Engineer: An aspartate on one strand of the target, an anti-anti-sigma factor from the Bacteroidota/Chlorobiota group, forms an acidic patch with a nearby glutamate. Our binder is a nanobody modelled against that face.

The target sequence is MEFKTENIELNGQTFTSVILDDESPGLSKLSELKQIILEKLETGQKFIAIDLGSVSNMNSSGLGILISCLKSVKEFQGEFVLLNPCDKLRHIFQITKLDSVFNII

The starting nanobody is QVQLVESGGALVQPGGSLRLSCAASGFTSSNRNFRWYRQAPGKEREWVAGMNTDDGSISYEDSVKGRFTISRDDARNTVYLQMNSLKPEDTAVYYCNVISNGAYWGQGTQVTVSS

Structure prediction before any mutation:
Amino acid sequence: MEFKTENIELNGQTFTSVILDDESPGLSKLSELKQIILEKLETGQKFIAIDLGSVSNMNSSGLGILISCLKSVKEFQGEFVLLNPCDKLRHIFQITKLDSVFNII
Amino acid sequence: QVQLVESGGALVQPGGSLRLSCAASGFTSSNRNFRWYRQAPGKEREWVAGMNTDDGSISYEDSVKGRFTISRDDARNTVYLQMNSLKPEDTAVYYCNVISNGAYWGQGTQVTVSS
Repeated sequence: MEFKTENIELNGQTFTSVILDDESPGLSKLSELKQIILEKLETGQKFIAIDLGSVSNMNSSGLGILISCLKSVKEFQGEFVLLNPCDKLRHIFQITKLDSVFNII
Repeated sequence: QVQLVESGGALVQPGGSLRLSCAASGFTSSNRNFRWYRQAPGKEREWVAGMNTDDGSISYEDSVKGRFTISRDDARNTVYLQMNSLKPEDTAVYYCNVISNGAYWGQGTQVTVSS
């Protein structure tokens, strides 16, 4: 399965934004997302964004995969940004303290 | 300060066409990432198309590719979504979204495709 991507400009740097087009992504979908990010890192795309604009909910397993993506991007000396979370998802990040872990726009 | 105003939504028959506009104001930089999202009844918003004003790259969601075209008019600081061969499944509120130093959303414009 392939995710749609777009280029976005953040603070003078081009990021590859991977579109997570799923309202409540499960473990299988998020594991595929992780794999796509690893492939992009291996080809030199280390400025990575995930567009959460379609996501309404995410459980603890999903949050764990996002943390794993951040870790992988940092290991490649890149940057990882989450884009467009809805208010419900922003609240989840706040109560889990992940809003201090992720760069969220 | 920063404003995004969508327009052009209407009721149209299947197979018809519409052009949506997103007029952007209050930005001090040309480095803007314009996106269209839509939200159908009972669903969350979904990404439809994106345009990066820096490198000019354009991307589309699979179900609209070949039917929808995103374009821009820099003089009017406006982004367009030309929607052709409209289907009932395209019925939604369409939102303009800009990513720059933050994330900005318009109020949306209603597109209804019905016979």

Analyst: All the structures and binding effects here are computed estimates, which only experiments could confirm. Numbering runs sequentially along each chain, without an antibody scheme.

Engineer: What does N33R do in the binder's CDR1?

Analyst: Predicted affinity is far lower. Asn33 rests against target Ile8 and hydrogen-bonds to the backbone of target Glu9, whereas arginine yields no reliable binding pose. A short polar side chain probably suits this close approach to the strand.

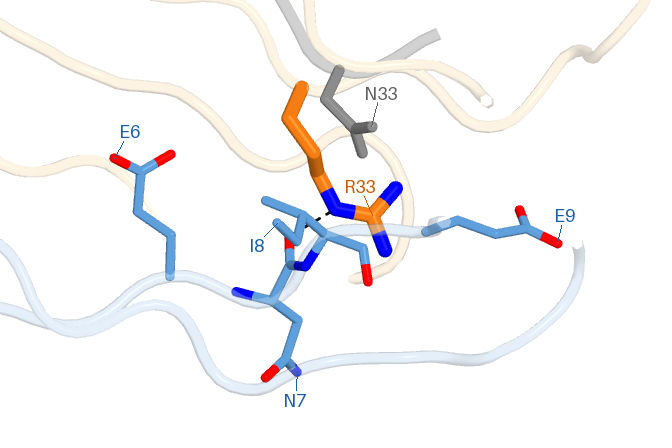
N33R is shown near target Glu6, Asn7, Ile8 and Glu9, with the old side chain gray, the new one orange and target residues blue. Dashes in these pictures mark polar contacts in a single prediction; the text counts only contacts that most of the models share.

Engineer: And S59N, in CDR2?

Analyst: Predicted affinity is about the same. Asparagine keeps serine's hydrogen bond to the backbone of target Thr5 and adds contact with target Glu6, to no evident benefit. Ser59 stays.

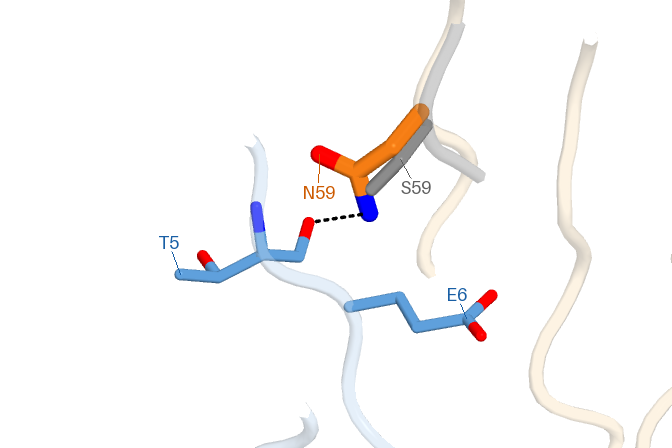
S59N is shown beside target Thr5 and Glu6.

Engineer: How about R35W in CDR1 together with D54Y in CDR2?

Analyst: The pair gives much lower predicted affinity. Arg35 forms salt bridges with the acidic patch, target Glu6 and Asp51, while Asp54 lies against target Glu9. The variant cannot be placed with confidence. Losing the positive charge is a plausible cause, but this step does not separate the changes.

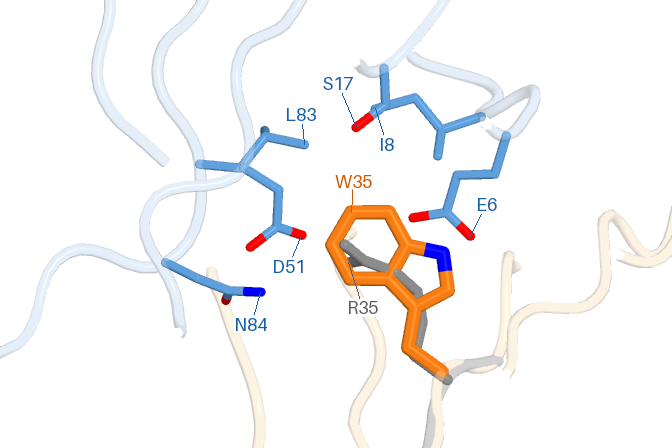
R35W is laid onto the earlier pose near target Glu6, Ile8 and Asp51.

Engineer: Suppose S59N comes with I99A in CDR3?

Analyst: Predicted affinity falls sharply, and no dependable pose emerges. Since S59N alone is neutral, suspicion falls on I99A or the combination. Ile99 only grazes target Leu10, Asn84 and Ile105, so its contacts hardly explain a loss this large.

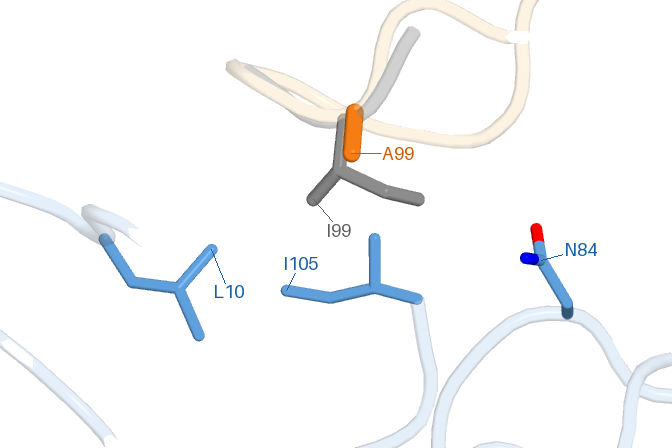
I99A is overlaid on the earlier pose beside target Leu10, Asn84 and Ile105.

Engineer: What happens with R35D plus S57I in CDR2?

Analyst: Predicted affinity is far lower, with the docking uncertain. Aspartate would face the two target carboxylates that Arg35 pairs with, which suggests repulsion. Ser57 only brushes target Asn7, though its replacement may contribute.

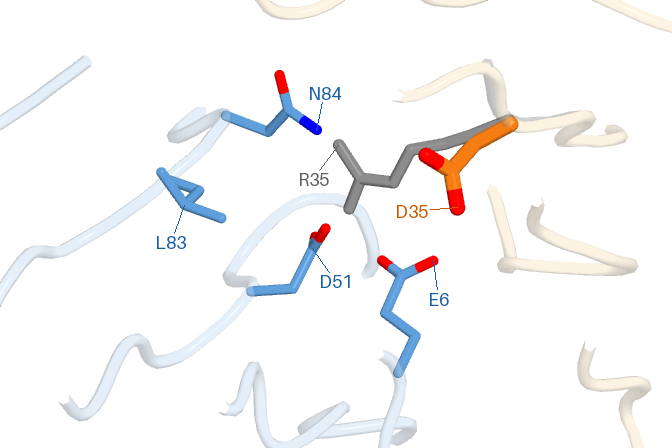
R35D is laid onto the earlier pose near target Glu6 and Asp51.

Engineer: The next step combines N52S and D55I, both in CDR2. How does it fare?

Analyst: Predicted affinity is far higher, and this becomes the running best. Asn52 and Asp55 both give up hydrogen bonds to target Asn7, and binder Ser59 loses its bond to target Thr5. Ser52 makes little contact, but Ile55 lies across target Asn7, Ile8, Glu9 and Thr14. Nonpolar packing and one less negative charge near an acidic strand may outweigh the lost bonds, although neither change can take the credit alone.

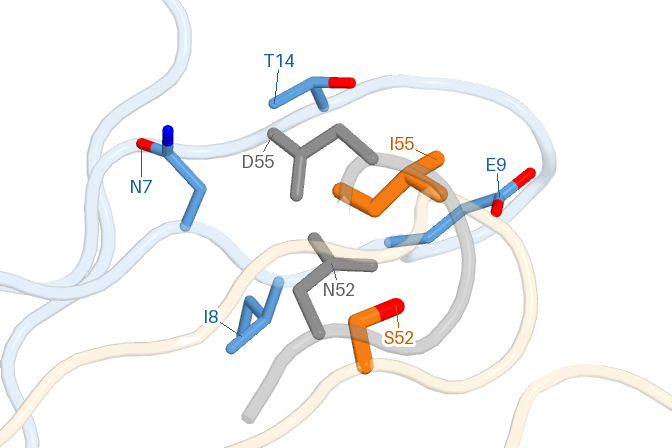
D55I and N52S are shown with target Asn7, Ile8, Glu9 and Thr14.

Engineer: With those carried forward, what does N97S in CDR3 do?

Analyst: It makes predicted affinity much lower. Asn97 hydrogen-bonds to target Asn84, and with serine there is no trustworthy pose. Serine is also polar, but may be too short to reach that partner.

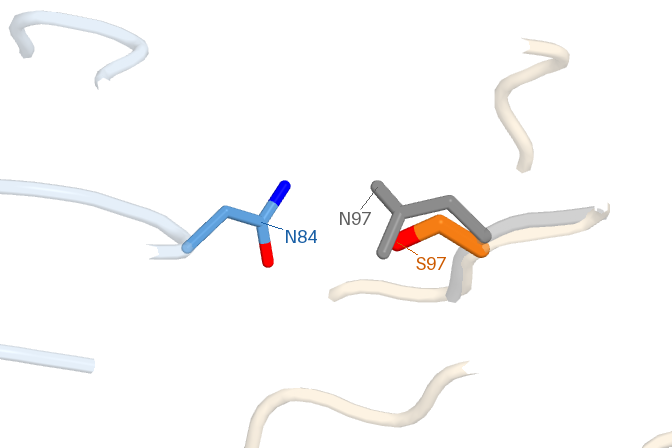
N97S is shown beside target Asn84.

Engineer: And D54G, in CDR2?

Analyst: Predicted affinity is higher, so Gly54 joins the running best. Asp54 holds a negative charge close to target Glu9, whereas glycine scarcely meets that residue. Relief of repulsion is the likely reason, and glycine's backbone freedom might also help the loop.

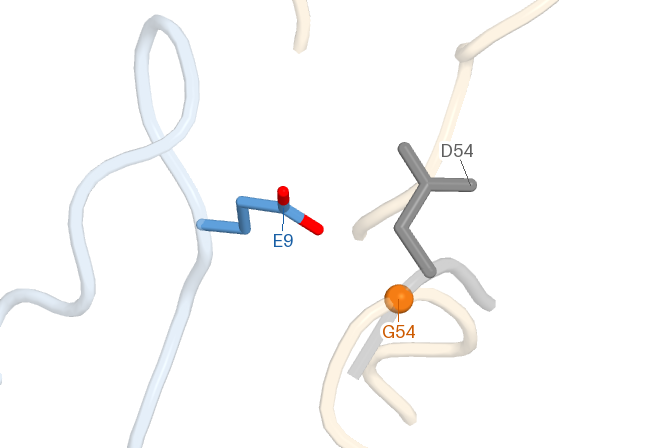
D54G is shown beside target Glu9.

Engineer: What about N33V with R35Y?

Analyst: Together they leave predicted affinity far lower, without a credible pose. Valine's side chain cannot hydrogen-bond to the backbone of target Glu9, and tyrosine cannot form salt bridges with target Glu6 and Asp51. Either loss could matter.

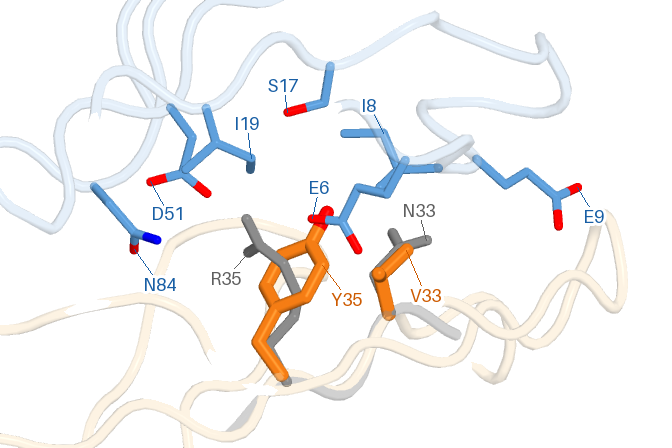
R35Y and N33V are overlaid on the earlier pose near target Glu6, Ile8, Glu9 and Asp51.

Engineer: And if R35Y is paired with N33W?

Analyst: Predicted affinity is again far lower, and the binding mode is unresolved. Two bulky aromatics replace the same polar contacts, possibly adding crowding, though their shares cannot be separated.

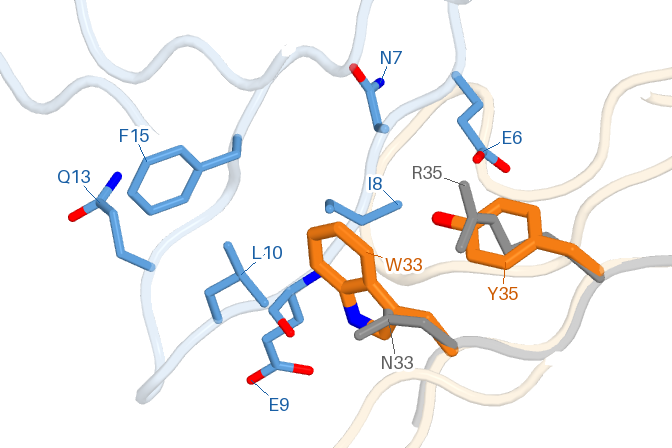
N33W and R35Y are laid onto the earlier pose near target Glu6, Ile8, Glu9 and Phe15.

Engineer: What does N33V do alone?

Analyst: It is enough to make predicted affinity much lower. Even with Arg35 present, no reliable pose remains. Valine could in principle pack against target Ile8, so the missing hydrogen bond to the target backbone is the likelier problem.

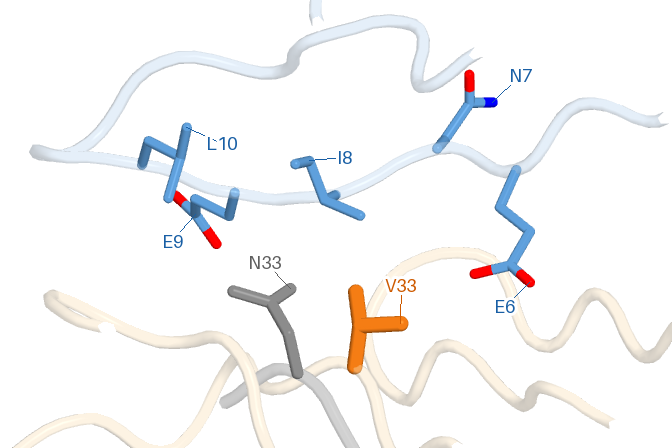
N33V is shown along the target strand from Glu6 to Leu10.

Engineer: How does S100L in CDR3 turn out?

Analyst: Predicted affinity drops steeply. Ser100 only skims target Leu10 and Ile105, yet the leucine variant has no convincing placement. The contacts do not explain this; an effect on loop shape is one possibility.

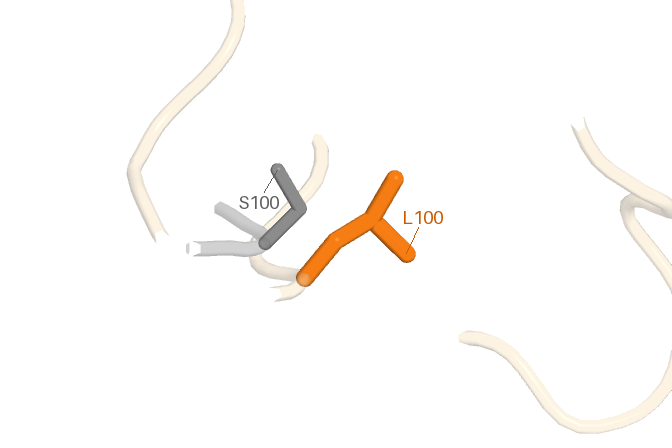
S100L is shown with no target residue close enough to be drawn.

Engineer: What about I55W in CDR2?

Analyst: Predicted affinity is lower. In the running best, Ile55 nestles against target Asn7 and Ile8, while tryptophan holds no steady contact. Fit appears to count for more than hydrophobic bulk, and isoleucine stays.

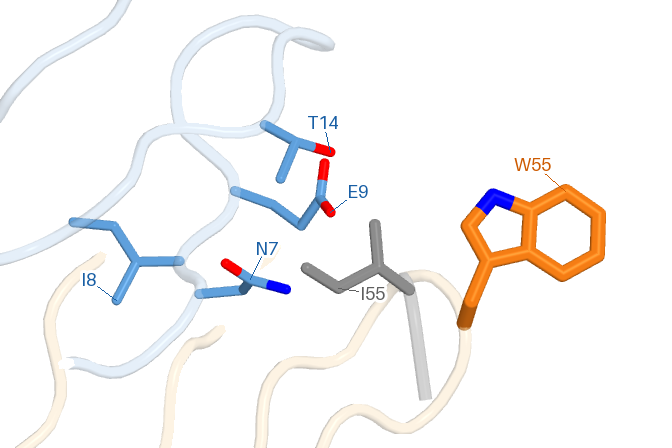
I55W is shown with target Asn7, Ile8, Glu9 and Thr14.

Engineer: And R35K in CDR1?

Analyst: Predicted affinity is essentially unchanged. Lysine keeps the salt bridges to target Glu6 and Asp51 but loses arginine's packing against that glutamate. Meanwhile binder Asn31 gains a hydrogen bond to target Glu9, and binder Ser57 settles against target Asn7. Positive charge seems to be the main requirement here. The running best keeps Arg35.

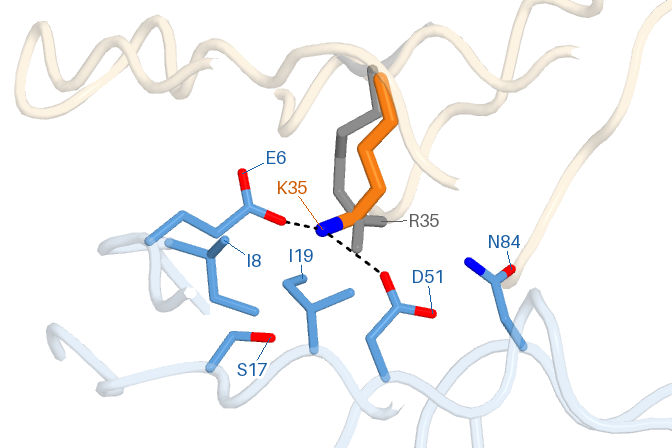
R35K is shown near target Glu6, Ile19 and Asp51.

Engineer: What comes of N33T?

Analyst: Much lower predicted affinity, and no dependable pose. Threonine can form hydrogen bonds, but its shorter, branched side chain probably cannot reproduce asparagine's fit against target Ile8 and the backbone of target Glu9.

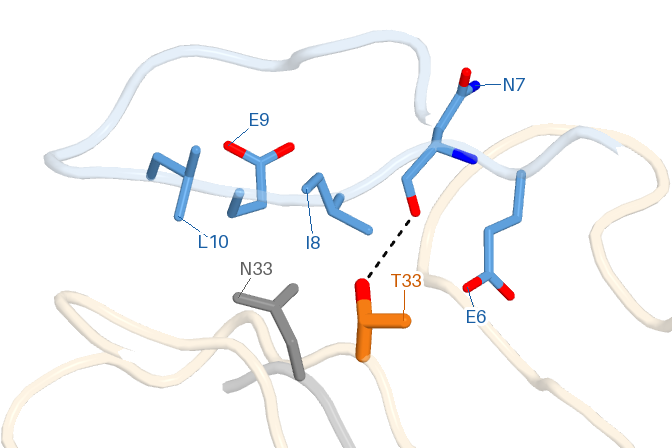
N33T is shown along the target strand from Glu6 to Leu10.

Engineer: How about R35N alongside G102F in CDR3?

Analyst: Predicted affinity is far lower, with the complex poorly defined. Neutral asparagine cannot replace the salt bridges to the acidic patch. Gly102 has only marginal contact with target Ile105, but phenylalanine might disturb the loop, so either change could be responsible.

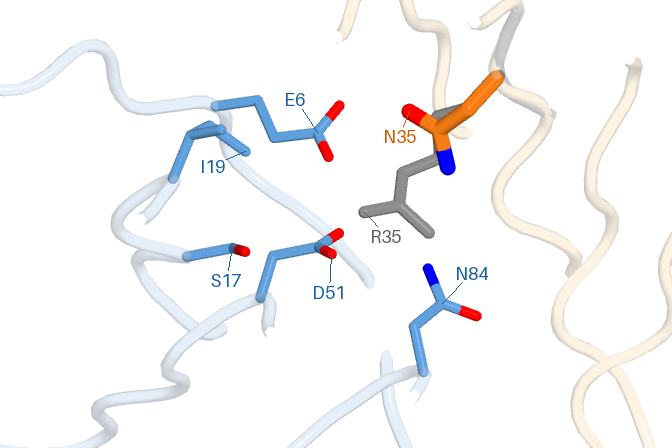
R35N is overlaid on the earlier pose near target Glu6, Ser17 and Asp51.

Engineer: What do I55S and S100Y do together?

Analyst: They make predicted affinity much lower. Ser55 trades packing against target Asn7 and Ile8 for a hydrogen bond to target Glu9. Tyr100 finds no lasting contact, and binder Glu44 loses its packing against target Asp22. Removing isoleucine plausibly hurts, but position 100 is also sensitive, as S100L shows.

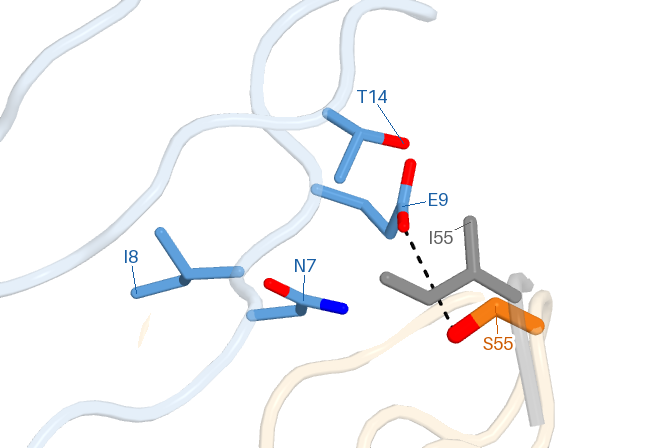
I55S is shown with target Asn7, Ile8, Glu9 and Thr14.

Engineer: And R35Y by itself?

Analyst: Predicted affinity is far lower, and the nanobody has no assured placement. This step isolates position 35. Tyrosine's loss, set beside lysine's neutral result, supports the need for a positive charge facing target Glu6 and Asp51.

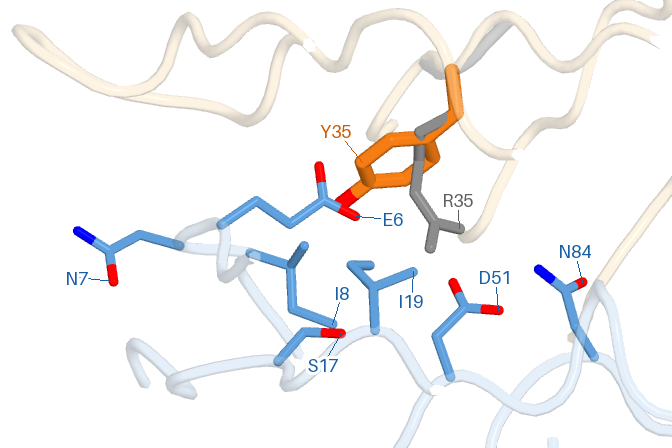
R35Y is laid onto the earlier pose near target Glu6, Ile8 and Asp51.

Engineer: What about S57H in CDR2 with N97D in CDR3?

Analyst: That pair has much lower predicted affinity and no reliable pose. Ser57 has little contact with target Asn7, whereas Asn97 hydrogen-bonds to target Asn84. Aspartate lacks the amide's hydrogen-bond donor and brings negative charge toward an acidic face, which may explain the loss, though histidine could contribute.

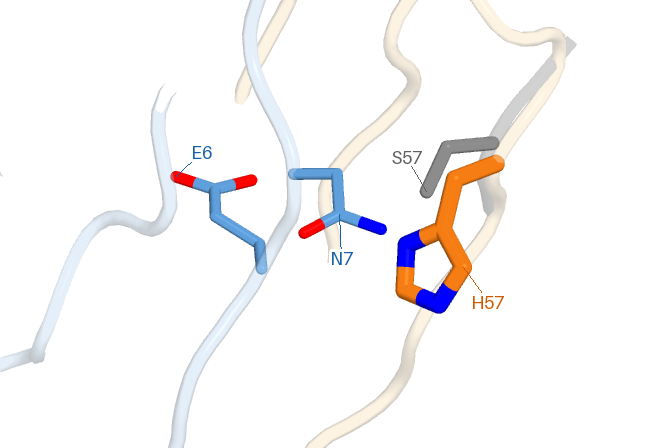
S57H is overlaid on the earlier pose beside target Glu6 and Asn7.

Engineer: Which design is best overall?

Analyst: The one carrying N52S, D54G and D55I. Its predicted affinity is far higher than the starting design's, and its interface is modelled with moderate confidence.

Its sequence is QVQLVESGGALVQPGGSLRLSCAASGFTSSNRNFRWYRQAPGKEREWVAGMSTGIGSISYEDSVKGRFTISRDDARNTVYLQMNSLKPEDTAVYYCNVISNGAYWGQGTQVTVSS

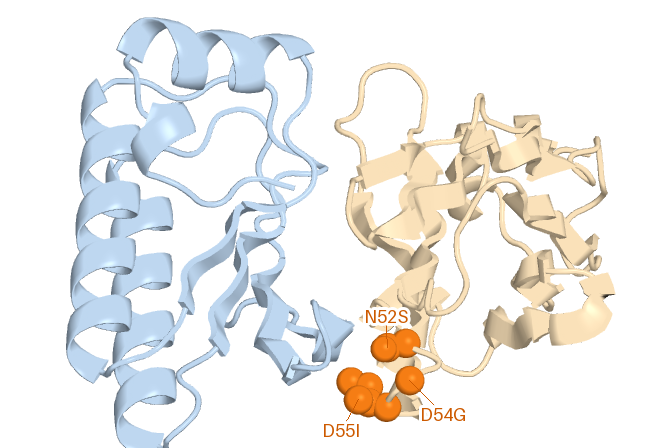
The whole final complex shows the target in pale blue and the binder in pale orange, with N52S, D54G and D55I marked as orange spheres.

Engineer: So what does this target want from a binder?

Analyst: The predictions favor arginine or lysine at binder position 35, pairing with target Glu6 and Asp51. They favor asparagine at 33 for the backbone of target Glu9, and asparagine at 97 for target Asn84. In CDR2 they prefer isoleucine at 55 against target Asn7 and Ile8, accompanied by Ser52, and glycine over aspartate at 54.

The framework also carries much of the modelled interface, although no step tests it. Binder Tyr37 hydrogen-bonds to target Asp51, binder Asp62 pairs with target Lys4, binder Trp47 covers target Lys4, Glu6 and Ile19, and binder Trp105 rests on target Asn84.

The predictions argue against losing the charge at 35, replacing either key asparagine, or keeping an acid beside target Glu9. They also disfavor tryptophan at 55 and added bulk at 100, where a small serine is preferred despite making almost no contact.